Interviewer: Which surface does the binder cover on our target, an SRPBCC domain-containing protein from Saprospirales?

The target sequence: MKNALLLFAFQTLVVIAWAQPAYEVVEAPHWLNQKFVNAYSINLIGATPDDVGQAWQDFLQESGGKEIKTLDGEVYYCKNITFPAISQQPFEVFFQIYSDGGSGSFLTTWLKQGDNFLSTKGDWAAFSPVSRMLIQFSFHLEDLLKVKIQQENLQRAKDLYPDEPKGNNNNG

The starting minibinder, 81 residues long: MENVKYLGVEYDPDRNILYVAVNQKPGVSEEIIFRELIKVILEALKEYGYPNVSEEKVEEVAQIIIKGKKRREAAIDLDAL

Predicted structure:
């Protein structure tokens, strides 16, 4: 069997077997500005890149961010982000969002403080609080998507059965 | 060998992992990128003490990277080769 086919089948089995909300955060280097830089990734099952992008940008703005800048390579950047459970000092946050090849997305984020990116390999015991923050984000995203789906279903019902206040109803 | 700017390679000796990435570059065919990627991975494996890894295994990894949508990168666990 081809490794690519096994990886796809394995990923499909993982999604099916873990349809329950058991998210896992992975710390690994990812390509940022022509070098590998330590990052944290989470696979957000059932969320499109656009939905993740909007929710993550709103989350960063609620955490002190003002302006999301677009950098080369489809990387986004926001500074002055406060994650007190991780550190008392503010972060510069870089992030990328891309399809997982199915119905979900990967969110990859780099957390920079001063001249350094957060890394477990450094003197930073950062993995647990970063992982907790991203998992909390994933649950918040699930709640947002449930509301969005309910609103879309209500709007679809309105489009199919419009409420005509003038009595010009064509058996609606 | 000159590293082409659209290919990145970095070795982590503590985890024994080779990180590989490909930037999208207009005007370069996927076949050319695929061949260069195999060459770069084989050269890195030789440099980091894995000269006997088969080209067929490297081709499998390169294919995974090329099939990546916006993110064309992989983490190659050299212990798993």

Designer: It covers a stretch of strands rich in aromatic side chains. Binder Y19 lies against target P29 and F36, and binder A21 against target W31 and F36. Binder R71 hydrogen-bonds to target H30, Q96 and Y98, while binder D12 and K70 form salt bridges with target K121 and E74, respectively. Every structure and outcome here is computed, not measured in an assay.

Interviewer: If we swap in V20→W, does the binder hold the target any differently?

Designer: Yes, it is predicted to lose hold. Binder V20, on the second strand, only grazes target F36. With tryptophan, no reliable binding arrangement emerges, perhaps because the large ring doesn't fit there.

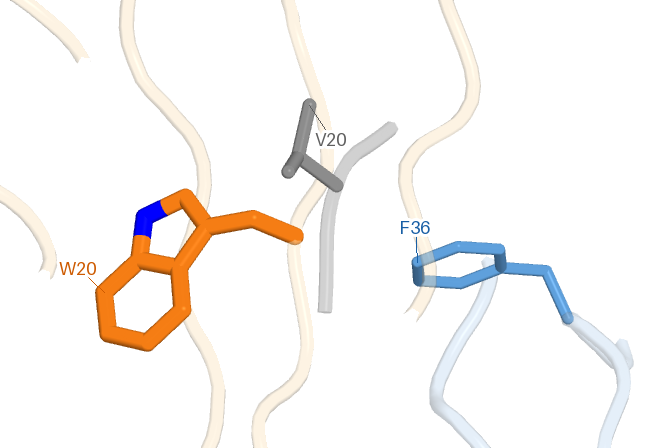
V20→W near target F36, with the old side chain gray, the new one orange and target residues blue. In every panel, a dashed line is a polar contact in that particular model; the discussion ignores those that don't recur across predictions.

Interviewer: True or false: with Y19→F, the binder binds less well than the parent sequence, our best so far.

Designer: True, as modelled. Binder Y19 rests on target P29 and F36, but with phenylalanine the binder's placement becomes uncertain. The substitution removes only a hydroxyl, which suggests that group matters, though the contacts don't show how.

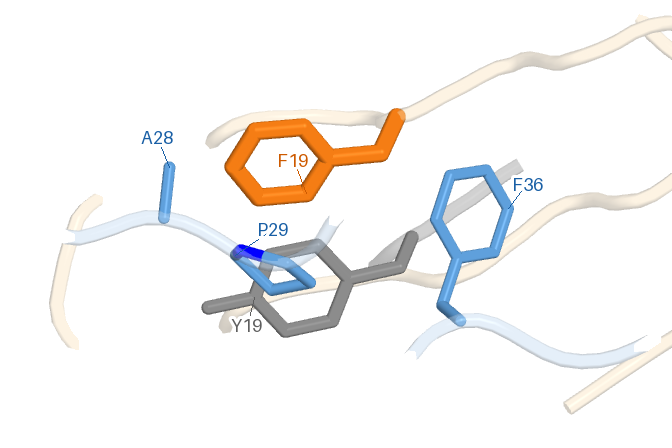
Y19→F beside target A28, P29 and F36.

Interviewer: Does A21→V gain or lose affinity compared with the parent sequence?

Designer: It loses predicted affinity. The methyl of binder A21, also on the second strand, nestles against target W31 and F36. Valine gives no dependable complex, possibly because its branched side chain crowds those rings.

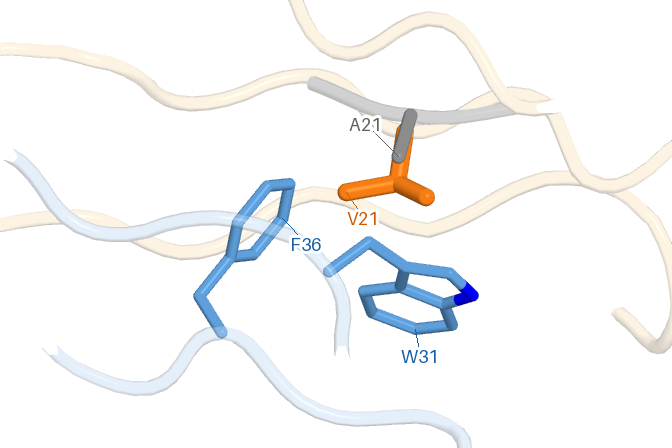
A21→V laid onto the parent's pose, with target W31 and F36.

Interviewer: Does swapping in A21→W change the binder's hold?

Designer: Yes, the computed hold weakens. Tryptophan could in principle stack with target W31 and F36, yet the binder finds no clear placement. Space that suits alanine is probably too tight for it.

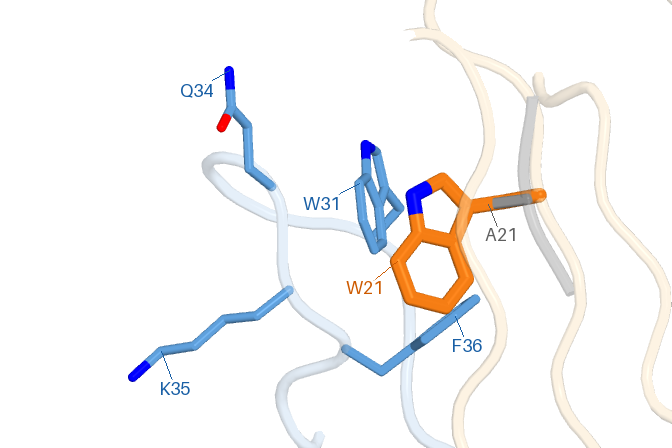
A21→W laid onto the parent's pose, with target W31, Q34, K35 and F36.

Interviewer: True or false: A21→L binds less well than the parent sequence.

Designer: True, in the prediction. Alanine's fit against target W31 and F36 again gives way to an uncertain complex. Three larger hydrophobic side chains of different shapes all do worse, which points to a size limit.

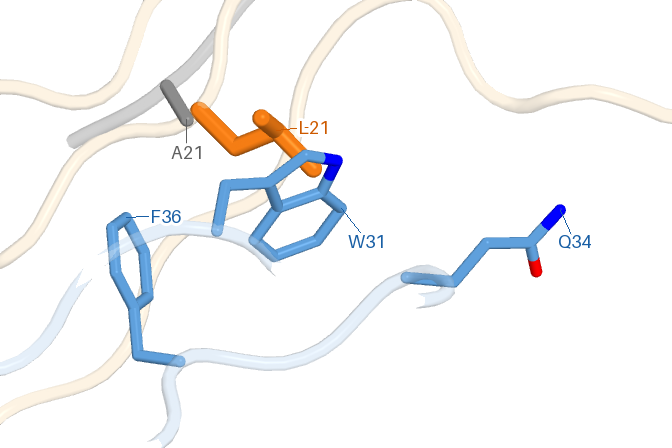
A21→L laid onto the parent's pose, with target W31, Q34 and F36.

Interviewer: Explain whether A80→L gains or loses affinity.

Designer: It gains predicted affinity and becomes the parent sequence. Neither side chain, in a loop at the binder's end, keeps contact with the target. The binder shifts, however, bringing its Q24 against target G73 and its E73 against target W31, so the benefit looks indirect.

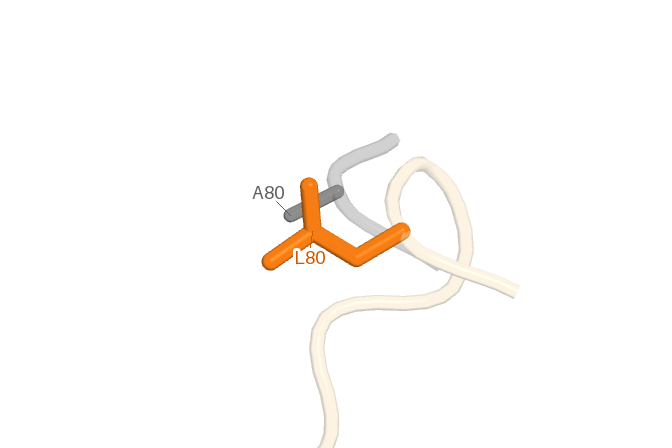
A80→L, with no target residue close enough to draw.

Interviewer: If we add Q63→V, does the binder hold on any differently?

Designer: Yes, it is predicted to hold far better, so the parent sequence now carries Q63→V/A80→L. This third-strand position has no lasting target contact before or after, but the pose moves. Binder L7 now meets target W31, binder I65 meets target Y98, and binder R15 hydrogen-bonds to the backbone of target E27.

The hydrogen bonds from binder N23 to target W31 and from binder R71 to target Y98 disappear, as does binder Q24's contact with target G73. Valine favors strands, so it may help by steadying the binder's own structure.

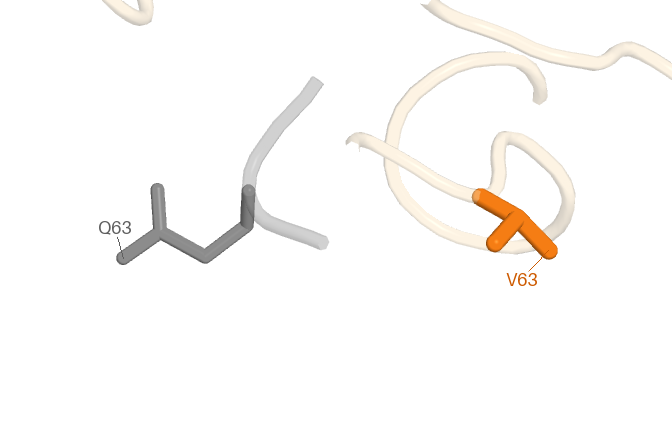
Q63→V, with the old binder laid onto the new pose and no target residue close enough to draw.

Interviewer: True or false: with G8→W, binding falls below that of the parent sequence.

Designer: True, and far below, as computed. Binder G8, on the first strand, brushes target W31 and F36, while tryptophan leaves no trustworthy pose. Having no side chain may be what lets this strand approach those rings.

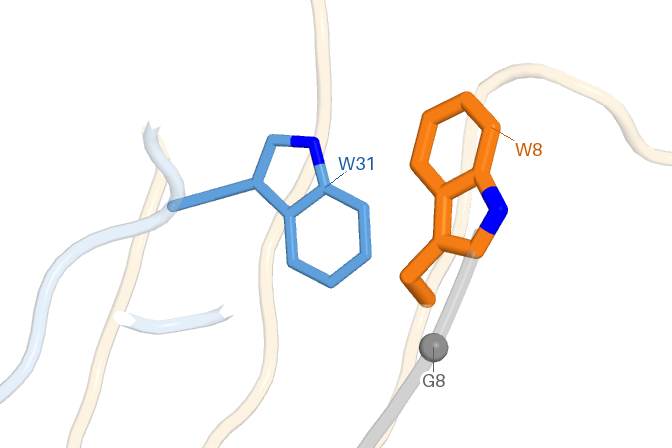
G8→W laid onto the parent's pose, with target W31.

Interviewer: Does I65→K gain or lose affinity?

Designer: Neither; predicted affinity is about the same, and the parent sequence stays. Like isoleucine, lysine lies against target Y98, presumably using the hydrocarbon part of its side chain.

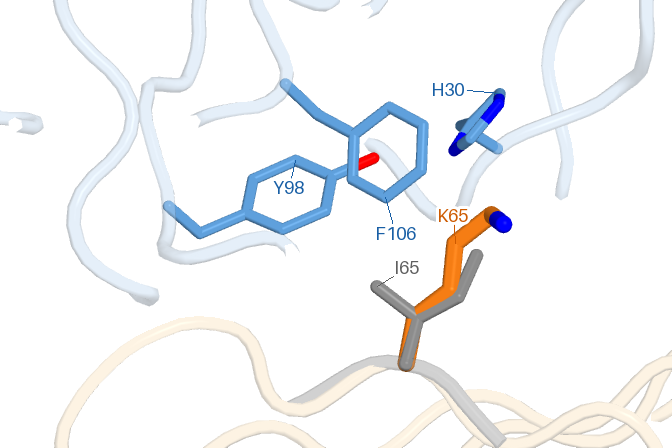
I65→K beside target H30, Y98 and F106.

Interviewer: With K69→Y swapped in, is the hold any different?

Designer: Yes, the modelled hold is far weaker. Binder K69, in a loop, only skims target E74. Tyrosine lies against target D100 and G101 instead, with the binder in a different pose, so new contacts need not mean a better interface.

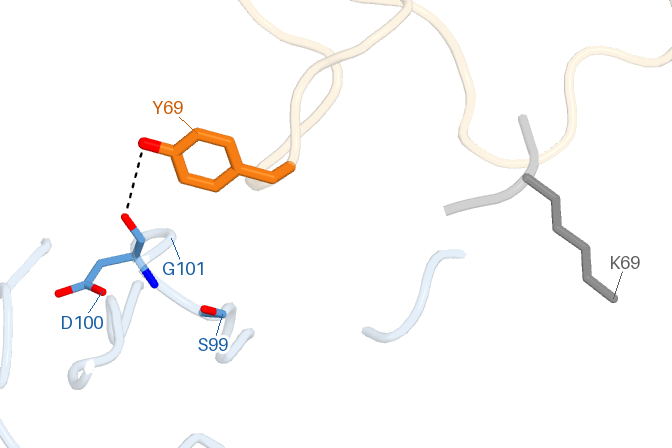
K69→Y near target S99, D100 and G101, with the old binder laid onto the new pose.

Interviewer: True or false: Y19→M binds less well than the parent sequence.

Designer: True; it is expected to bind far less well. Methionine still reaches target P29 and F36, but the binder sits differently. Together with the phenylalanine step, this suggests the position needs the whole tyrosine, both ring and hydroxyl.

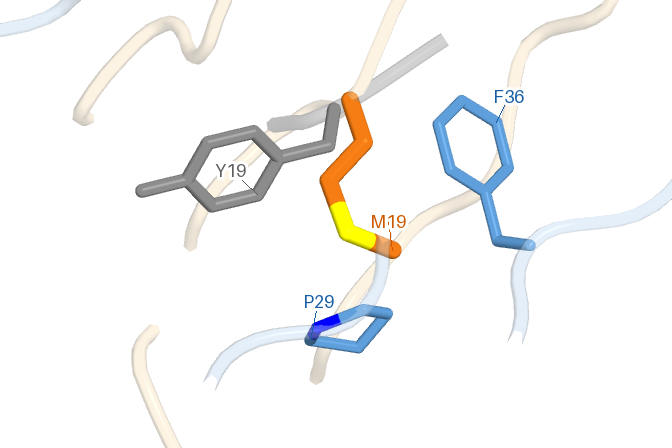
Y19→M near target P29 and F36, with the old binder laid onto the new pose.

Interviewer: Explain whether K69→L gains or loses affinity.

Designer: It loses a great deal of predicted affinity. The pose changes, and a glancing contact with target E74 becomes one with target Y98. Both replacements remove a positive charge, so lysine's attraction to that glutamate may help orient the binder.

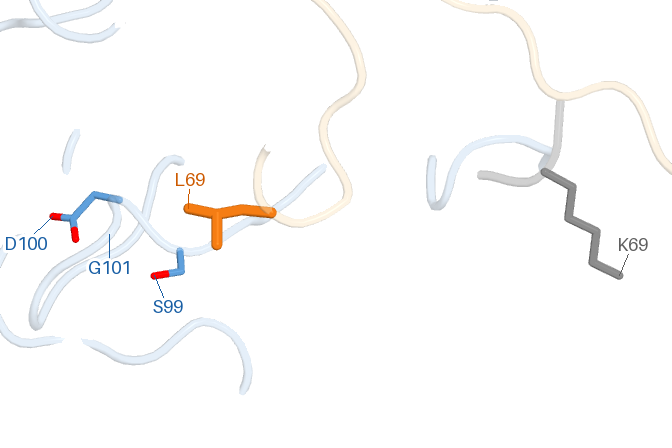
K69→L near target S99, D100 and G101, with the old binder laid onto the new pose.

Interviewer: If we swap in R71→L, does the hold change?

Designer: Not really; the prediction is much as before, and the substitution isn't kept. In the current parent, binder R71 on the fourth strand only brushes target W31, D72 and G73. Leucine settles against W31, and a shift lets binder E73 touch and hydrogen-bond to target H30, without a clear net benefit.

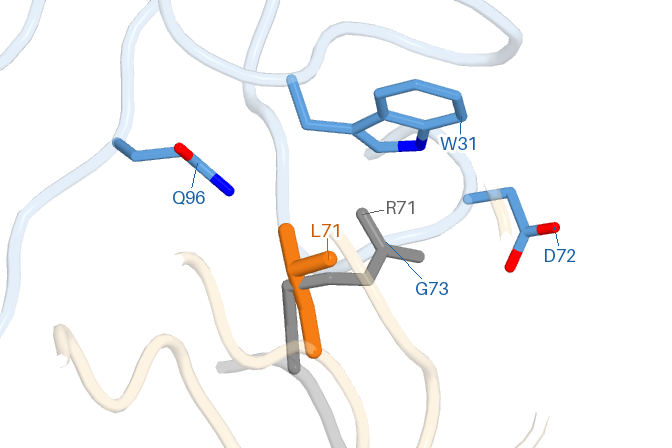
R71→L beside target W31, D72, G73 and Q96.

Interviewer: True or false: with K67→F, the binder falls short of the parent sequence.

Designer: True; computed binding is far weaker. Binder K67, on the third strand, hydrogen-bonds to target H30 and Q96 and lies along Q96 and Y98. Phenylalanine's side chain cannot form those bonds, and it keeps no target contact in the resulting, different pose. Lysine's polar tip and long stem probably both matter.

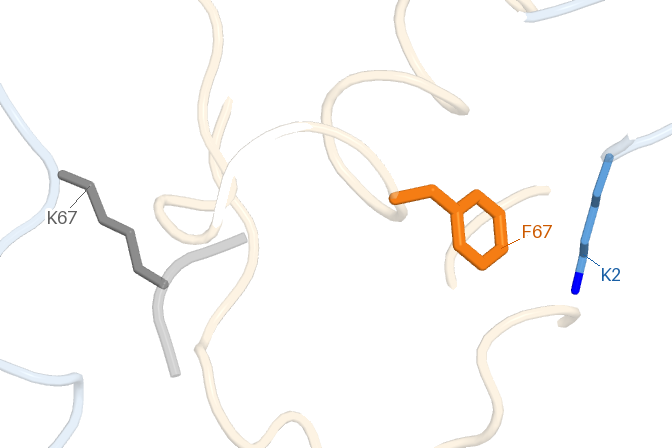
K67→F near target K2, with the old binder laid onto the new pose.

Interviewer: Does L7→I gain or lose affinity?

Designer: Its modelled affinity drops sharply. Binder L7, on the first strand, presses against target W31, whereas isoleucine hardly reaches it and the binder docks differently. These residues are isomers, so shape seems to count beyond hydrophobicity.

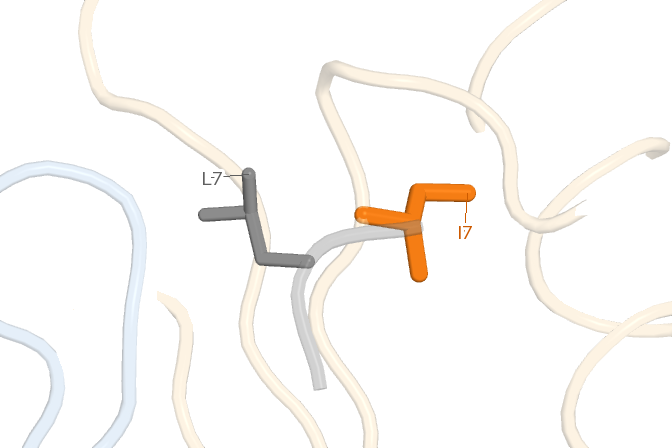
L7→I, with the old binder laid onto the new pose and no target residue close enough to draw.

Interviewer: Does the binder hold on any differently with I65→W?

Designer: Not really; its expected hold is similar, so the parent sequence stands. Tryptophan keeps the contact with target Y98 and adds H30 and F106. Binder D14 gains a salt bridge to target K121, and binder E73 a hydrogen bond to target H30. The contacts don't explain why this brings no gain.

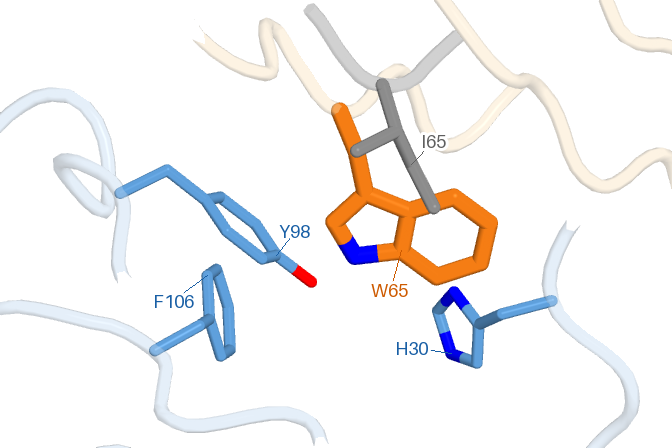
I65→W beside target H30, Y98 and F106.

Interviewer: True or false: L7→R binds less well than the parent sequence.

Designer: True, by a wide predicted margin. Leucine's contact with target W31 gives way to no credible pose. Arginine can stack on tryptophan, but this and the isoleucine step suggest a need for leucine's particular nonpolar shape.

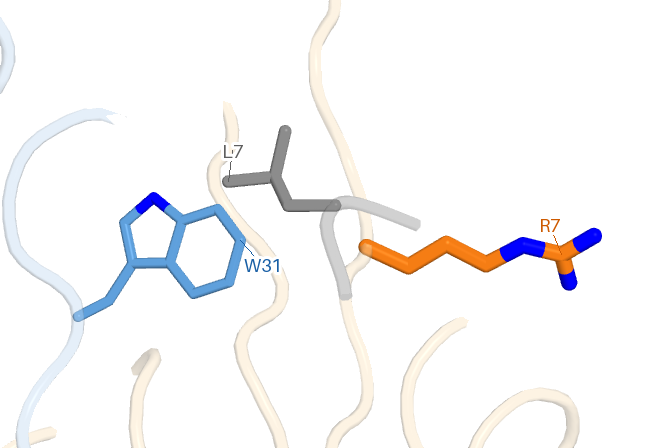
L7→R laid onto the parent's pose, with target W31.

Interviewer: Which design comes out best overall?

Designer: The one carrying Q63→V/A80→L. It is predicted to bind far better than the start, with a confidently modelled interface.

Its sequence: MENVKYLGVEYDPDRNILYVAVNQKPGVSEEIIFRELIKVILEALKEYGYPNVSEEKVEEVAVIIIKGKKRREAAIDLDLL

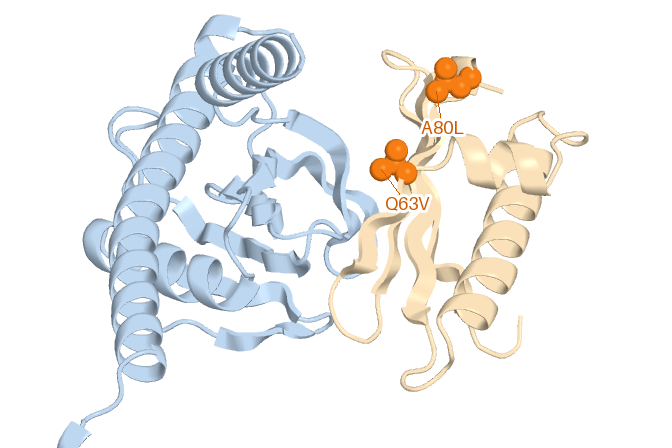
The whole final complex, with the target pale blue, the binder pale orange and the Q63→V/A80→L side chains as orange spheres.

Interviewer: So what does this target want from a binder?

Designer: The predictions favor a close fit around target P29, W31 and F36, with leucine at binder position 7, tyrosine at 19, a small alanine at 21 and glycine at 8. They also favor lysine at 67 to engage target H30, Q96 and Y98, and lysine at 69 near target E74. Binder E10, R15 and E73 contact target F36, E27 and W31, respectively, though no step tests them.

Binder positions 65 and 71 tolerate the substitutions tried, without improving. The gains come from valine at 63 and leucine at 80, which seem to adjust the pose from outside the interface. The predictions argue against adding bulk at binder positions 8, 20 or 21, replacing K67 or K69 with hydrophobic or aromatic residues, and making even conservative changes to L7 or Y19.